# Shaping a minibinder for a Fusarium reductase domain

Target sequence: MTNTTPLTVALLGCGNLRTALAAGILNPINGDAVDVNHLIATVGSEASQRCVQDALSKHSSRLTVLLAQENVRAVQEADVVLLAFKPVKREEVFGALGFKEVLRGKLVISIMAGISIKELNRLALEGKDALKDPSPLQAVRAP

Starting binder, 63 residues: SEEEEEEEEEERLLRALIRVLRRLIRRRRHNRRKVIVNIVPKVDDDGRPTLEVSKSVVNEDDD

Predicted complex (target, then binder):
Amino acid sequence: MTNTTPLTVALLGCGNLRTALAAGILNPINGDAVDVNHLIATVGSEASQRCVQDALSKHSSRLTVLLAQENVRAVQEADVVLLAFKPVKREEVFGALGFKEVLRGKLVISIMAGISIKELNRLALEGKDALKDPSPLQAVRAP
Amino acid sequence: SEEEEEEEEEERLLRALIRVLRRLIRRRRHNRRKVIVNIVPKVDDDGRPTLEVSKSVVNEDDD
Repeated sequence: MTNTTPLTVALLGCGNLRTALAAGILNPINGDAVDVNHLIATVGSEASQRCVQDALSKHSSRLTVLLAQENVRAVQEADVVLLAFKPVKREEVFGALGFKEVLRGKLVISIMAGISIKELNRLALEGKDALKDPSPLQAVRAP
Repeated sequence: SEEEEEEEEEERLLRALIRVLRRLIRRRRHNRRKVIVNIVPKVDDDGRPTLEVSKSVVNEDDD
């Protein structure tokens, strides 16, 4: 009996260095329910698109690789949005027409270097909904 | 060798990141609010790589 709701993850900024992360998101763990049904990865160039598709070819039935011009489409189709692009691009990405609207109701996870939770709230929330104190801090050790 | 140790450390950090991501994704089913999570690699007091996780919960009108 499967009780899982299908989940789609959008990984924004899946350059060549992120393919191991994407594979880890897609890779089923024996004995566990599949957590992610589909991954939509966005990249900055067609050359990167080909490299990612080749590197993840064994996952091709569960993977879509788009150009960053289609970030809004990727987010719209996703339940979870993983922000992995270079931090300098954050204003460009969040400023795209419709981007903040499609983030409504999504789980947004950032792994951008050097970006605080306060900055993420500024970028992702339309100014008023981030009045809760963003704490506590949690540390997760590498096993 | 030093190269082997660095590769093993990077793999451990990647596995930790994937584990955190999967936990957050799995919990998505139980909480449909907009949640913003920031995951930053850090070094603890013992010099060991860790992941610092902070989050912001959004009050949305979702009636």

The target is a pyrroline-5-carboxylate reductase catalytic N-terminal domain-containing protein from the Fusarium solani species complex. The binder's helix lies across a largely hydrophobic target surface that includes Leu21, Ile25, Val80 and Leu82. The binder's first strand pairs with the target's at Val108 and Ser110, and its second runs near the target's Ile117 and Asn121.

All structures and binding effects here are model predictions, so experiments might show something different. Each trial mutates the current lead, the best binder so far, which at first is the starting design.

## Trial 1

Q: Do Thr50 to Val and Ser54 to Gln strengthen the binder's hold on the target?

A: Yes, they strengthen predicted binding, and both are carried forward. These second-strand positions previously only grazed the target. Val50 now rests against the target's Arg141, and Gln54 reaches its Leu137. A less polar side chain at 50 and a longer one at 54 may both add useful contact.

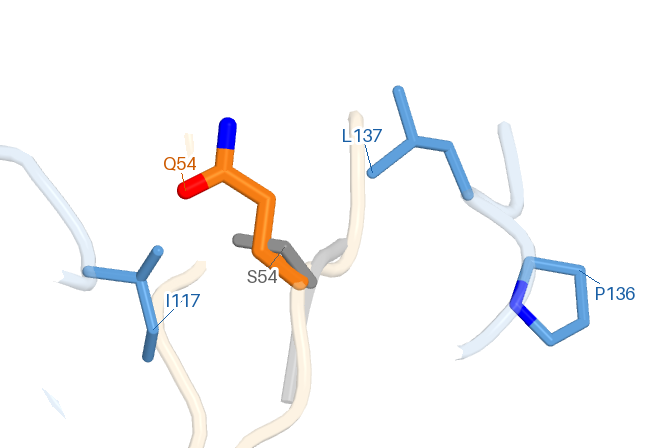
Ser54 to Gln near target Ile117, Pro136 and Leu137, with the old side chain gray, the new one orange and target residues blue. Here and below, any dashes link polar atoms that lie close in one sampled model; only those that persist from model to model count as bonds in the text.

## Trial 2

Q: What is your best estimate: do Val53 to Ala and Gln54 to Glu strengthen, weaken or preserve binding?

A: They weaken it, by this estimate, and the lead stays. Position 53 loses its backbone hydrogen bond to the target's Gln138, while Glu54 trades the target's Leu137 for Ile117. Alanine favors strands less than valine does, which may loosen the pairing.

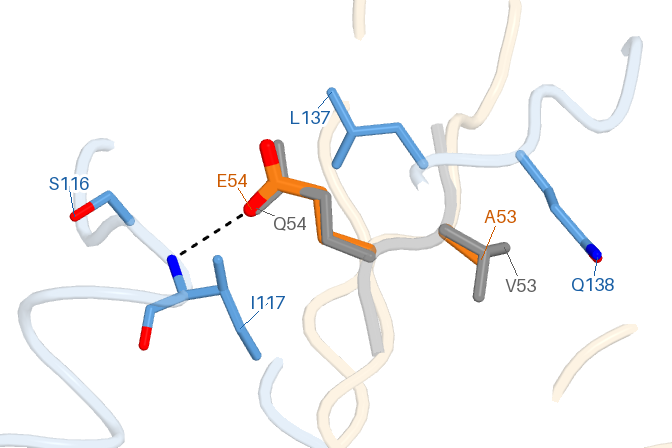
Val53 to Ala and Gln54 to Glu, with target Ile117, Leu137 and Gln138.

## Trial 3

Q: If the binder carried Val50 to Ile and Gln54 to Ile, would binding get stronger?

A: No, it is predicted to weaken instead, so neither is kept. Ile50 meets the target's Arg141 just as valine did, and Ile54 touches the target's Ile117 as well as Leu137. These contacts do not explain the decline.

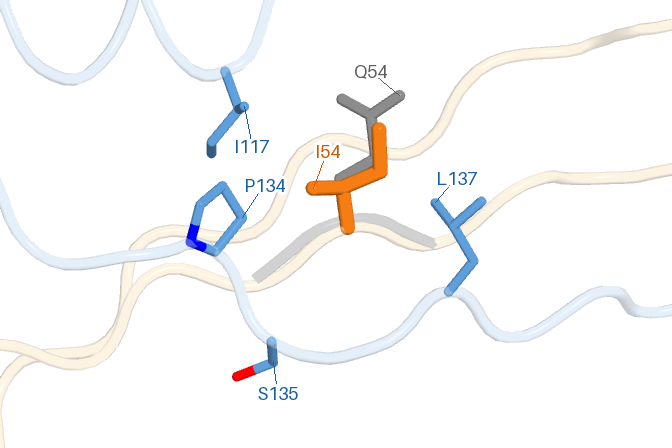
Gln54 to Ile beside target Ile117, Pro134, Ser135 and Leu137.

## Trial 4

Q: True or false: compared with the current lead, Ile25 to Met and Lys34 to Asp change binding very little.

A: True, as modelled, and the lead is unchanged. In the helix, flexible Met25 keeps isoleucine's hydrophobic partners, the target's Leu7, Val36 and Val80, and adds Val34. In the following loop, Asp34 hydrogen-bonds to the backbone of the target's Gly105, which lysine only brushed.

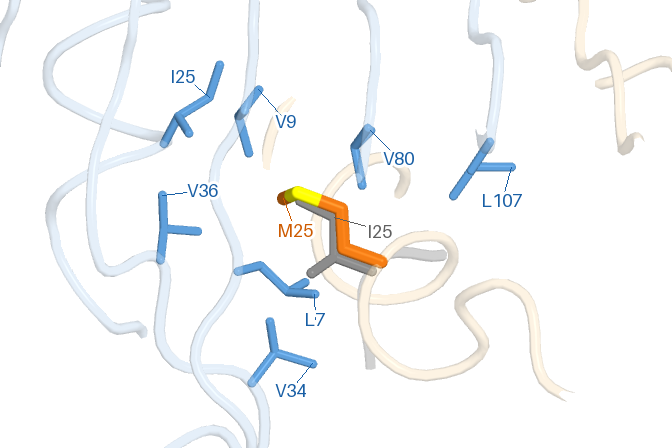
Ile25 to Met among target Leu7, Val34, Val36 and Val80.

## Trial 5

Q: Do Arg22 to Tyr and Val58 to Ile tighten the binder's grip?

A: Yes, predicted binding strengthens, and this becomes the current lead. From the helix, Arg22 hydrogen-bonded to the target's backbone at Gly24 and Asn27. Tyr22 bonds to the backbone of the target's Ile25 and lies against its Pro28, Val34 and Val36, a nonpolar patch that plausibly suits a ring. Loop residue Ile58 keeps valine's contact with the target's Leu125.

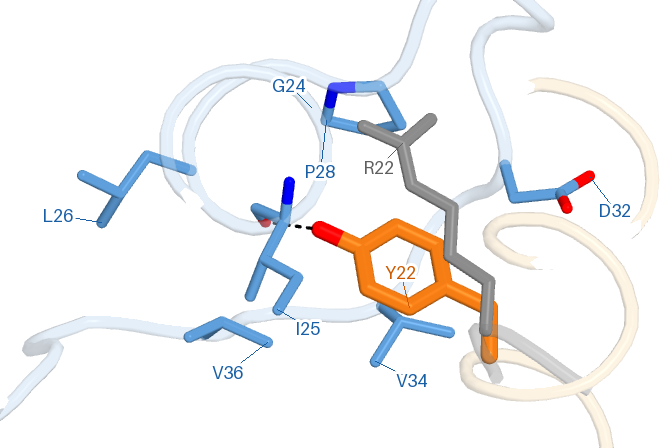
Arg22 to Tyr beside target Ile25, Pro28, Val34 and Val36.

## Trial 6

Q: Would you estimate that Arg12 to Phe and Ile25 to Tyr strengthen, weaken or preserve binding?

A: They weaken it, by this estimate, and are dropped. Helix residue Arg12 hydrogen-bonded to the backbone of the target's Pro143, whereas Phe12 finds no lasting partner. Tyr25 leaves the target's Leu7 and Val80 for Gly105 through Leu107, and the binder shifts. A site that accepts methionine may be too cramped for a rigid ring.

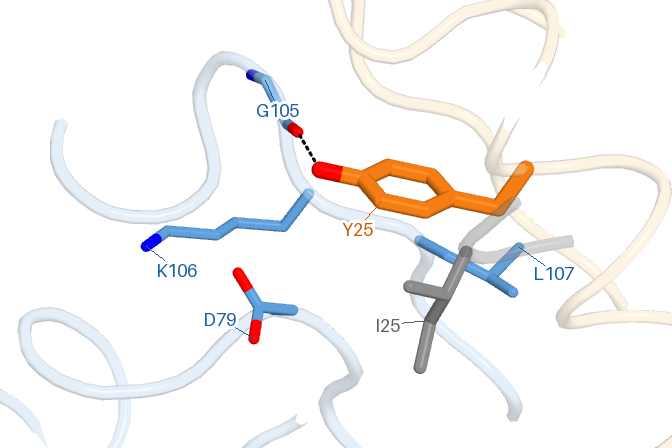
Ile25 to Tyr near target Gly105, Lys106 and Leu107, with the old binder laid onto the new pose.

## Trial 7

Q: With Tyr22 to Arg and Glu52 to Asp, would the binder hold more strongly?

A: No, predicted binding weakens, and the lead stands. Arg22 forms a salt bridge with the target's Asp35 but gives up tyrosine's contacts with the target's Val34 and Val36. On the second strand, the shorter Asp52 loses the target's Leu137. This fits a preference for tyrosine at 22, without isolating it.

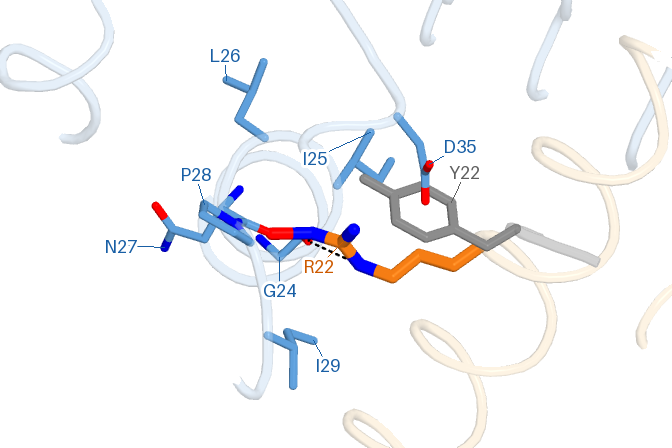
Tyr22 to Arg near target Asn27, Pro28, Ile29 and Asp35.

## Trial 8

Q: True or false: Leu14 to Trp and Val37 to Ile leave binding nearly unchanged.

A: False; modelled binding deteriorates, and both are discarded. Trp14 still meets the target's Ala20 and Leu21, and first-strand Ile37 retains valine's backbone bonds and contact with the target's Ile109. However, the binder's Leu17, Leu21 and Tyr22 lose contacts, suggesting that added bulk unsettles the helix.

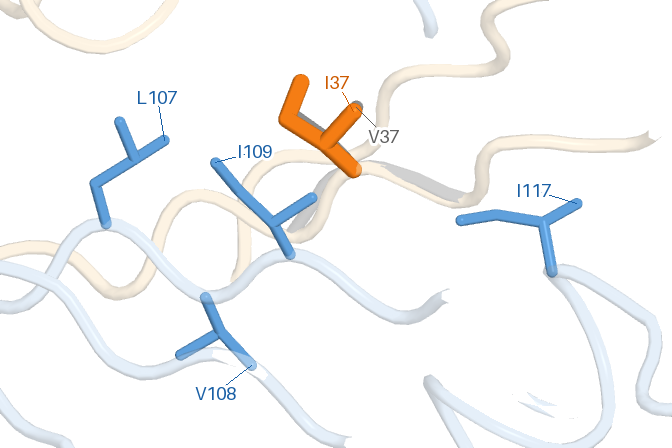
Val37 to Ile beside target Leu107, Val108 and Ile109.

## Trial 9

Q: Do Val35 to Tyr and Val53 to Ser strengthen binding?

A: No, predicted binding gets much weaker, and the lead stays. Both strand positions keep their backbone hydrogen bonds, but 35 no longer nestles against the target's Leu107, nor 53 against its Gln138. Backbone pairing seems to need well-fitting side chains alongside it.

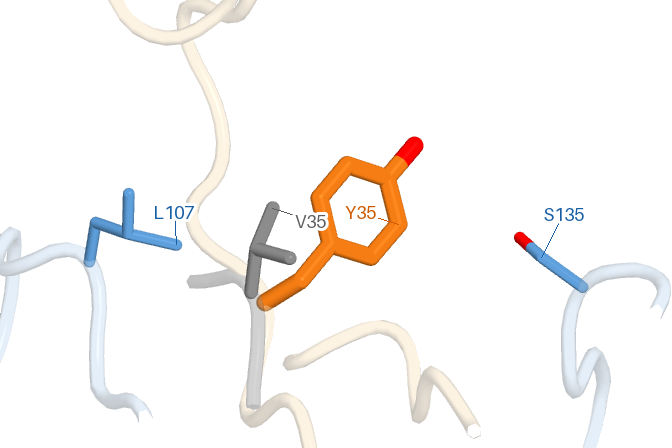
Val35 to Tyr with target Leu107 and Ser135.

## Trial 10

Q: By your estimate, do Leu21 to Gln and Val53 to Gln strengthen, weaken or preserve binding?

A: They weaken it, by this estimate, so neither is kept. The binder adopts a different pose. Its Leu21 sat among the target's Ile25, Leu82 and Ile109, where a polar amide is probably unwelcome; Gln21 meets the target's Leu107 instead. Gln53 loses the pairing with the target's Gln138.

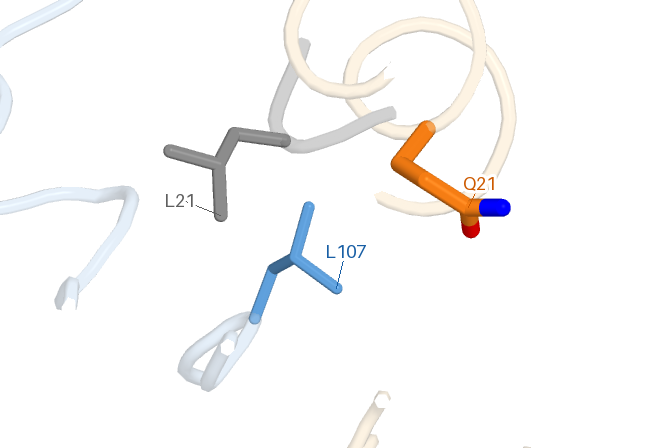
Leu21 to Gln near target Leu107, with the old binder laid onto the new pose.

## Trial 11

Q: If the binder carried Arg28 to Met and Val57 to Ile, would binding get stronger?

A: No, it is expected to weaken, and the lead stands. Loop residue Met28 keeps arginine's contact with the target's Leu107 but loses Asp79, whose negative charge may favor arginine. Position 57, on the second strand, only skims the target either way.

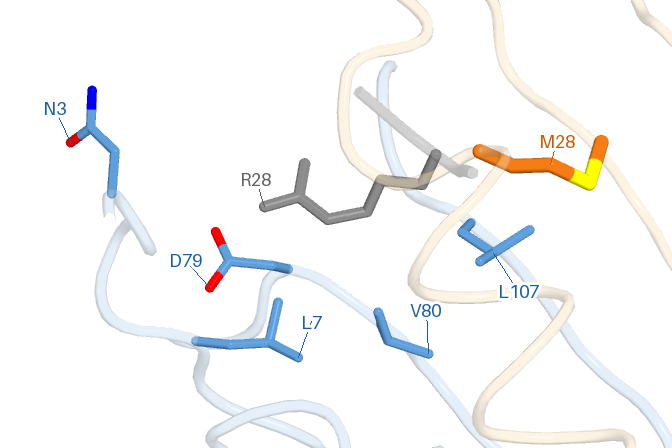
Arg28 to Met near target Asp79 and Leu107.

## Trial 12

Q: True or false: Leu21 to Val and Val37 to Leu make little difference to binding.

A: False; computed binding deteriorates, and both are dropped. The shorter Val21 still touches the target's Leu82 but no longer reaches its Ile25 or Ile109. Leu37 keeps the strand pairing and adds contact with the target's Leu107. Position 21 may need leucine's reach as well as its hydrophobicity.

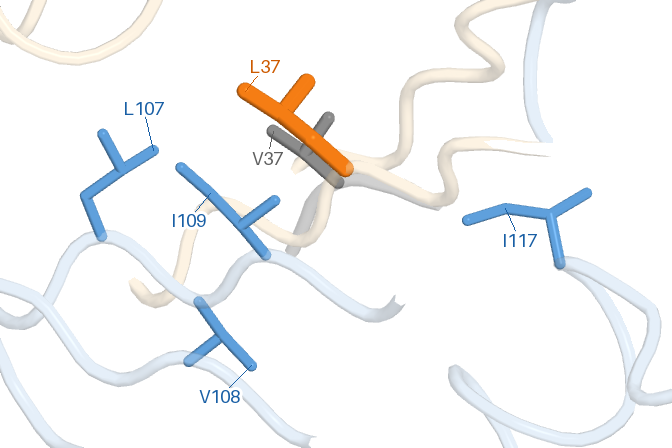
Val37 to Leu beside target Leu107, Val108 and Ile109.

## Trial 13

Q: Do Arg28 to Met and Leu51 to Met improve the binder's hold?

A: No, predicted binding gets weaker, and the lead is unchanged. Met51 preserves the second strand's backbone bond to the target's Val140, while Met28 again loses the target's Asp79. A repeated decline with a different companion mutation points toward position 28, though it is never tested alone.

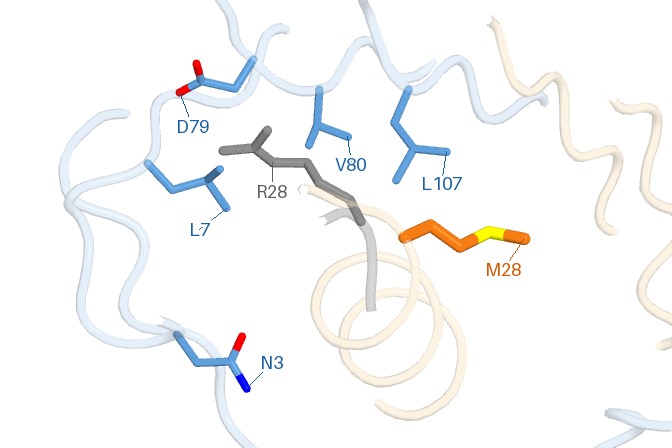
Arg28 to Met with target Leu7, Asp79, Val80 and Leu107.

## Trial 14

Q: What is your estimate for Arg29 to Met and Asn38 to Leu: is binding strengthened, weakened or preserved?

A: Greatly weakened, by this estimate, and the lead stays. The binder can no longer be placed reliably, so its new contacts are unknown. Loop residue Arg29 hardly met the target, but first-strand Asn38 hydrogen-bonded to the backbone of the target's Ile115 and touched its Ile117 and Leu120. Leucine's side chain cannot make that bond, so it is the likelier cause.

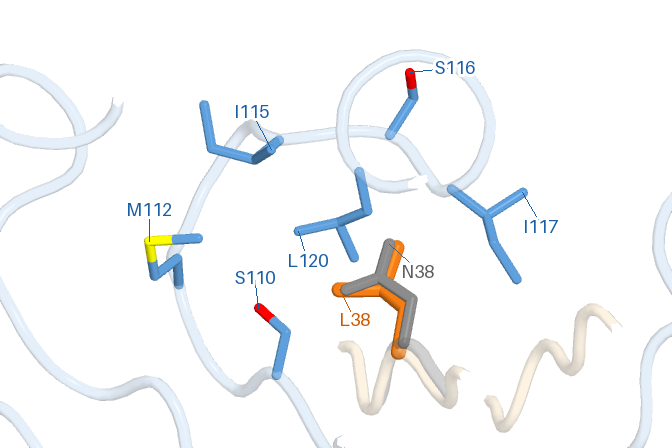
Asn38 to Leu near target Ile115, Ile117 and Leu120.

## Trial 15

Q: Would a binder with Ile18 to Met and Glu60 to Asp bind more strongly?

A: No, predicted binding weakens, so neither is kept. Met18 extends beyond the target's Gly24 to its Ile25, which the binder's Leu21 stops touching, so the longer side chain may displace its neighbor. In the tail, Asp60 forms a salt bridge with the target's Arg104 but loses glutamate's hydrogen bond to the Gly105 backbone.

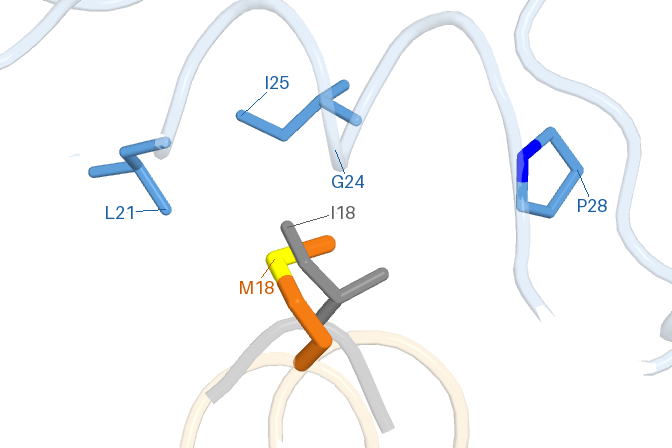
Ile18 to Met beside target Leu21, Gly24, Ile25 and Pro28.

## Trial 16

Q: True or false: Val37 to Ala and Leu51 to Ala scarcely alter binding.

A: False; predicted binding deteriorates sharply, and the lead stands. Both strand positions keep their backbone bonds, but Ala37 loses contact with the target's Ile109. Trimming these hydrophobic side chains may leave a gap and destabilize the strands.

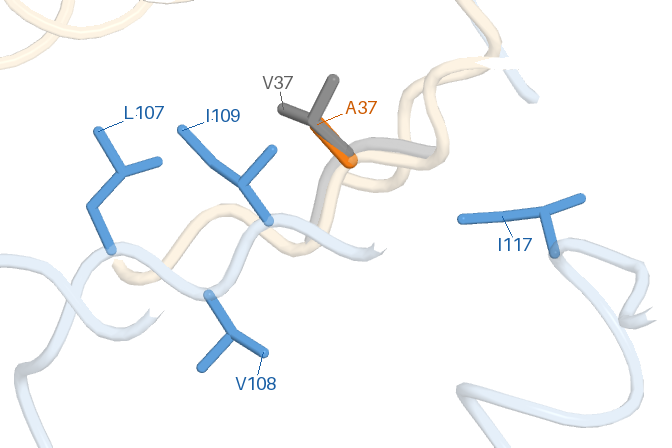
Val37 to Ala beside target Leu107, Val108 and Ile109.

## Trial 17

Q: Do Arg28 to Ala and Gln54 to Ser strengthen binding?

A: No, modelled binding gets weaker, and both are discarded. Like methionine, Ala28 keeps the target's Leu107 and loses Asp79, again suggesting that the charge helps. Both residues at 54 make only glancing contact here, so that change is hard to interpret.

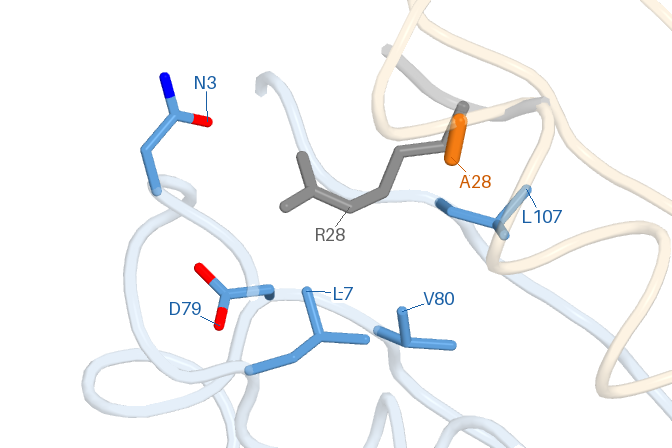
Arg28 to Ala near target Asp79 and Leu107.

## Trial 18

Q: Would you estimate that Ala16 to Leu and Lys34 to Leu strengthen, weaken or preserve binding?

A: They strengthen it, by this estimate, and this becomes the current lead. Both original residues only brushed the target. Leu16 now reaches from the helix to the target's Val140, Arg141 and Ala142, while Leu34 settles against its Leu103 and Val108. Each plausibly covers nonpolar surface that was underused.

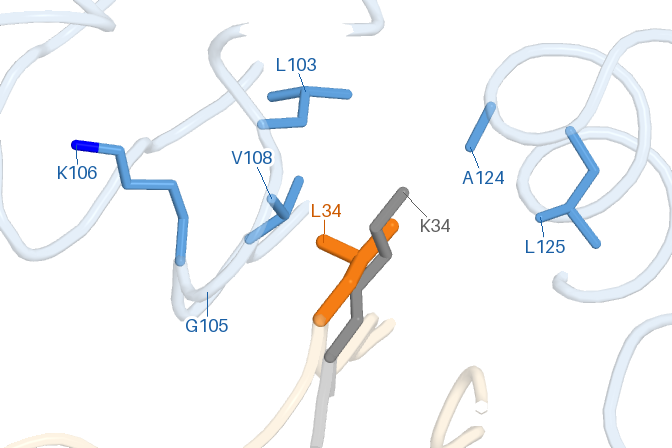
Lys34 to Leu among target Leu103, Lys106, Val108 and Ala124.

## Trial 19

Q: If the binder carried Leu34 to Ile and Glu60 to Asp, would binding get stronger?

A: No, predicted binding stays about the same, and the lead is retained. Ile34 remains against the target's Leu103 but swaps Val108 for Arg104. Asp60 turns a simple contact with the target's Arg104 into a salt bridge. Both substitutions are conservative and seem tolerated together.

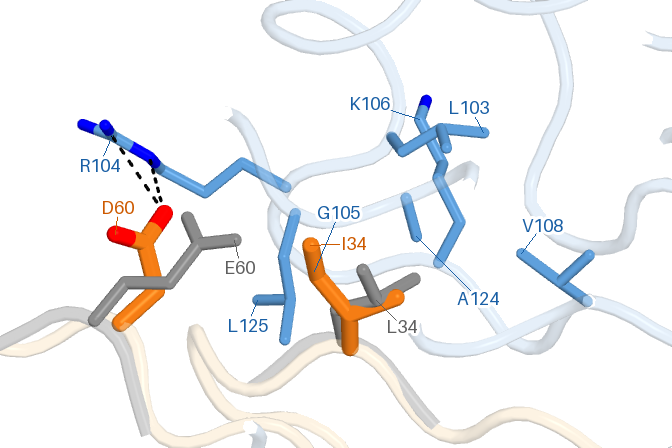
Leu34 to Ile and Glu60 to Asp near target Leu103, Arg104 and Val108.

## What this target wants

The best design comes from trial 18. It carries Ala16 to Leu, Arg22 to Tyr, Lys34 to Leu, Thr50 to Val, Ser54 to Gln and Val58 to Ile. Its interface is confidently modelled, and its predicted binding is far better than the starting design's.

Final binder: SEEEEEEEEEERLLRLLIRVLYRLIRRRRHNRRLVIVNIVPKVDDDGRPVLEVQKSVINEDDD

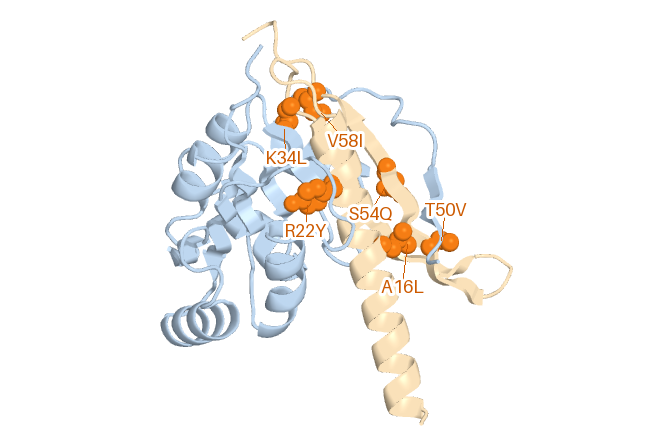
The final complex, with the target pale blue, the binder pale orange and side chains that differ from the start as orange spheres.

Because the mutations come in pairs, preferences at single positions are inferences. On the binder's helix, the predictions favor Leu21 against the target's Ile25, Leu82 and Ile109, a nonaromatic hydrophobic residue at 25, and Tyr22 on the patch around the target's Val34 and Val36. Leu16, and leucine or isoleucine at 34, extend that nonpolar coverage.

Along the strands, they favor binder valines at 35, 37 and 53, supporting backbone pairing with the target's Val108, Ser110 and Gln138, along with Val50, Leu51 and Gln54. They also favor keeping Asn38 for its bond to the target's Ile115 backbone and Arg28 near the target's Asp79.

The predictions argue against bulky rings at binder positions 14, 25 and 35, a shorter or polar residue at 21, a larger or smaller one at 37, and removing the amide at 38.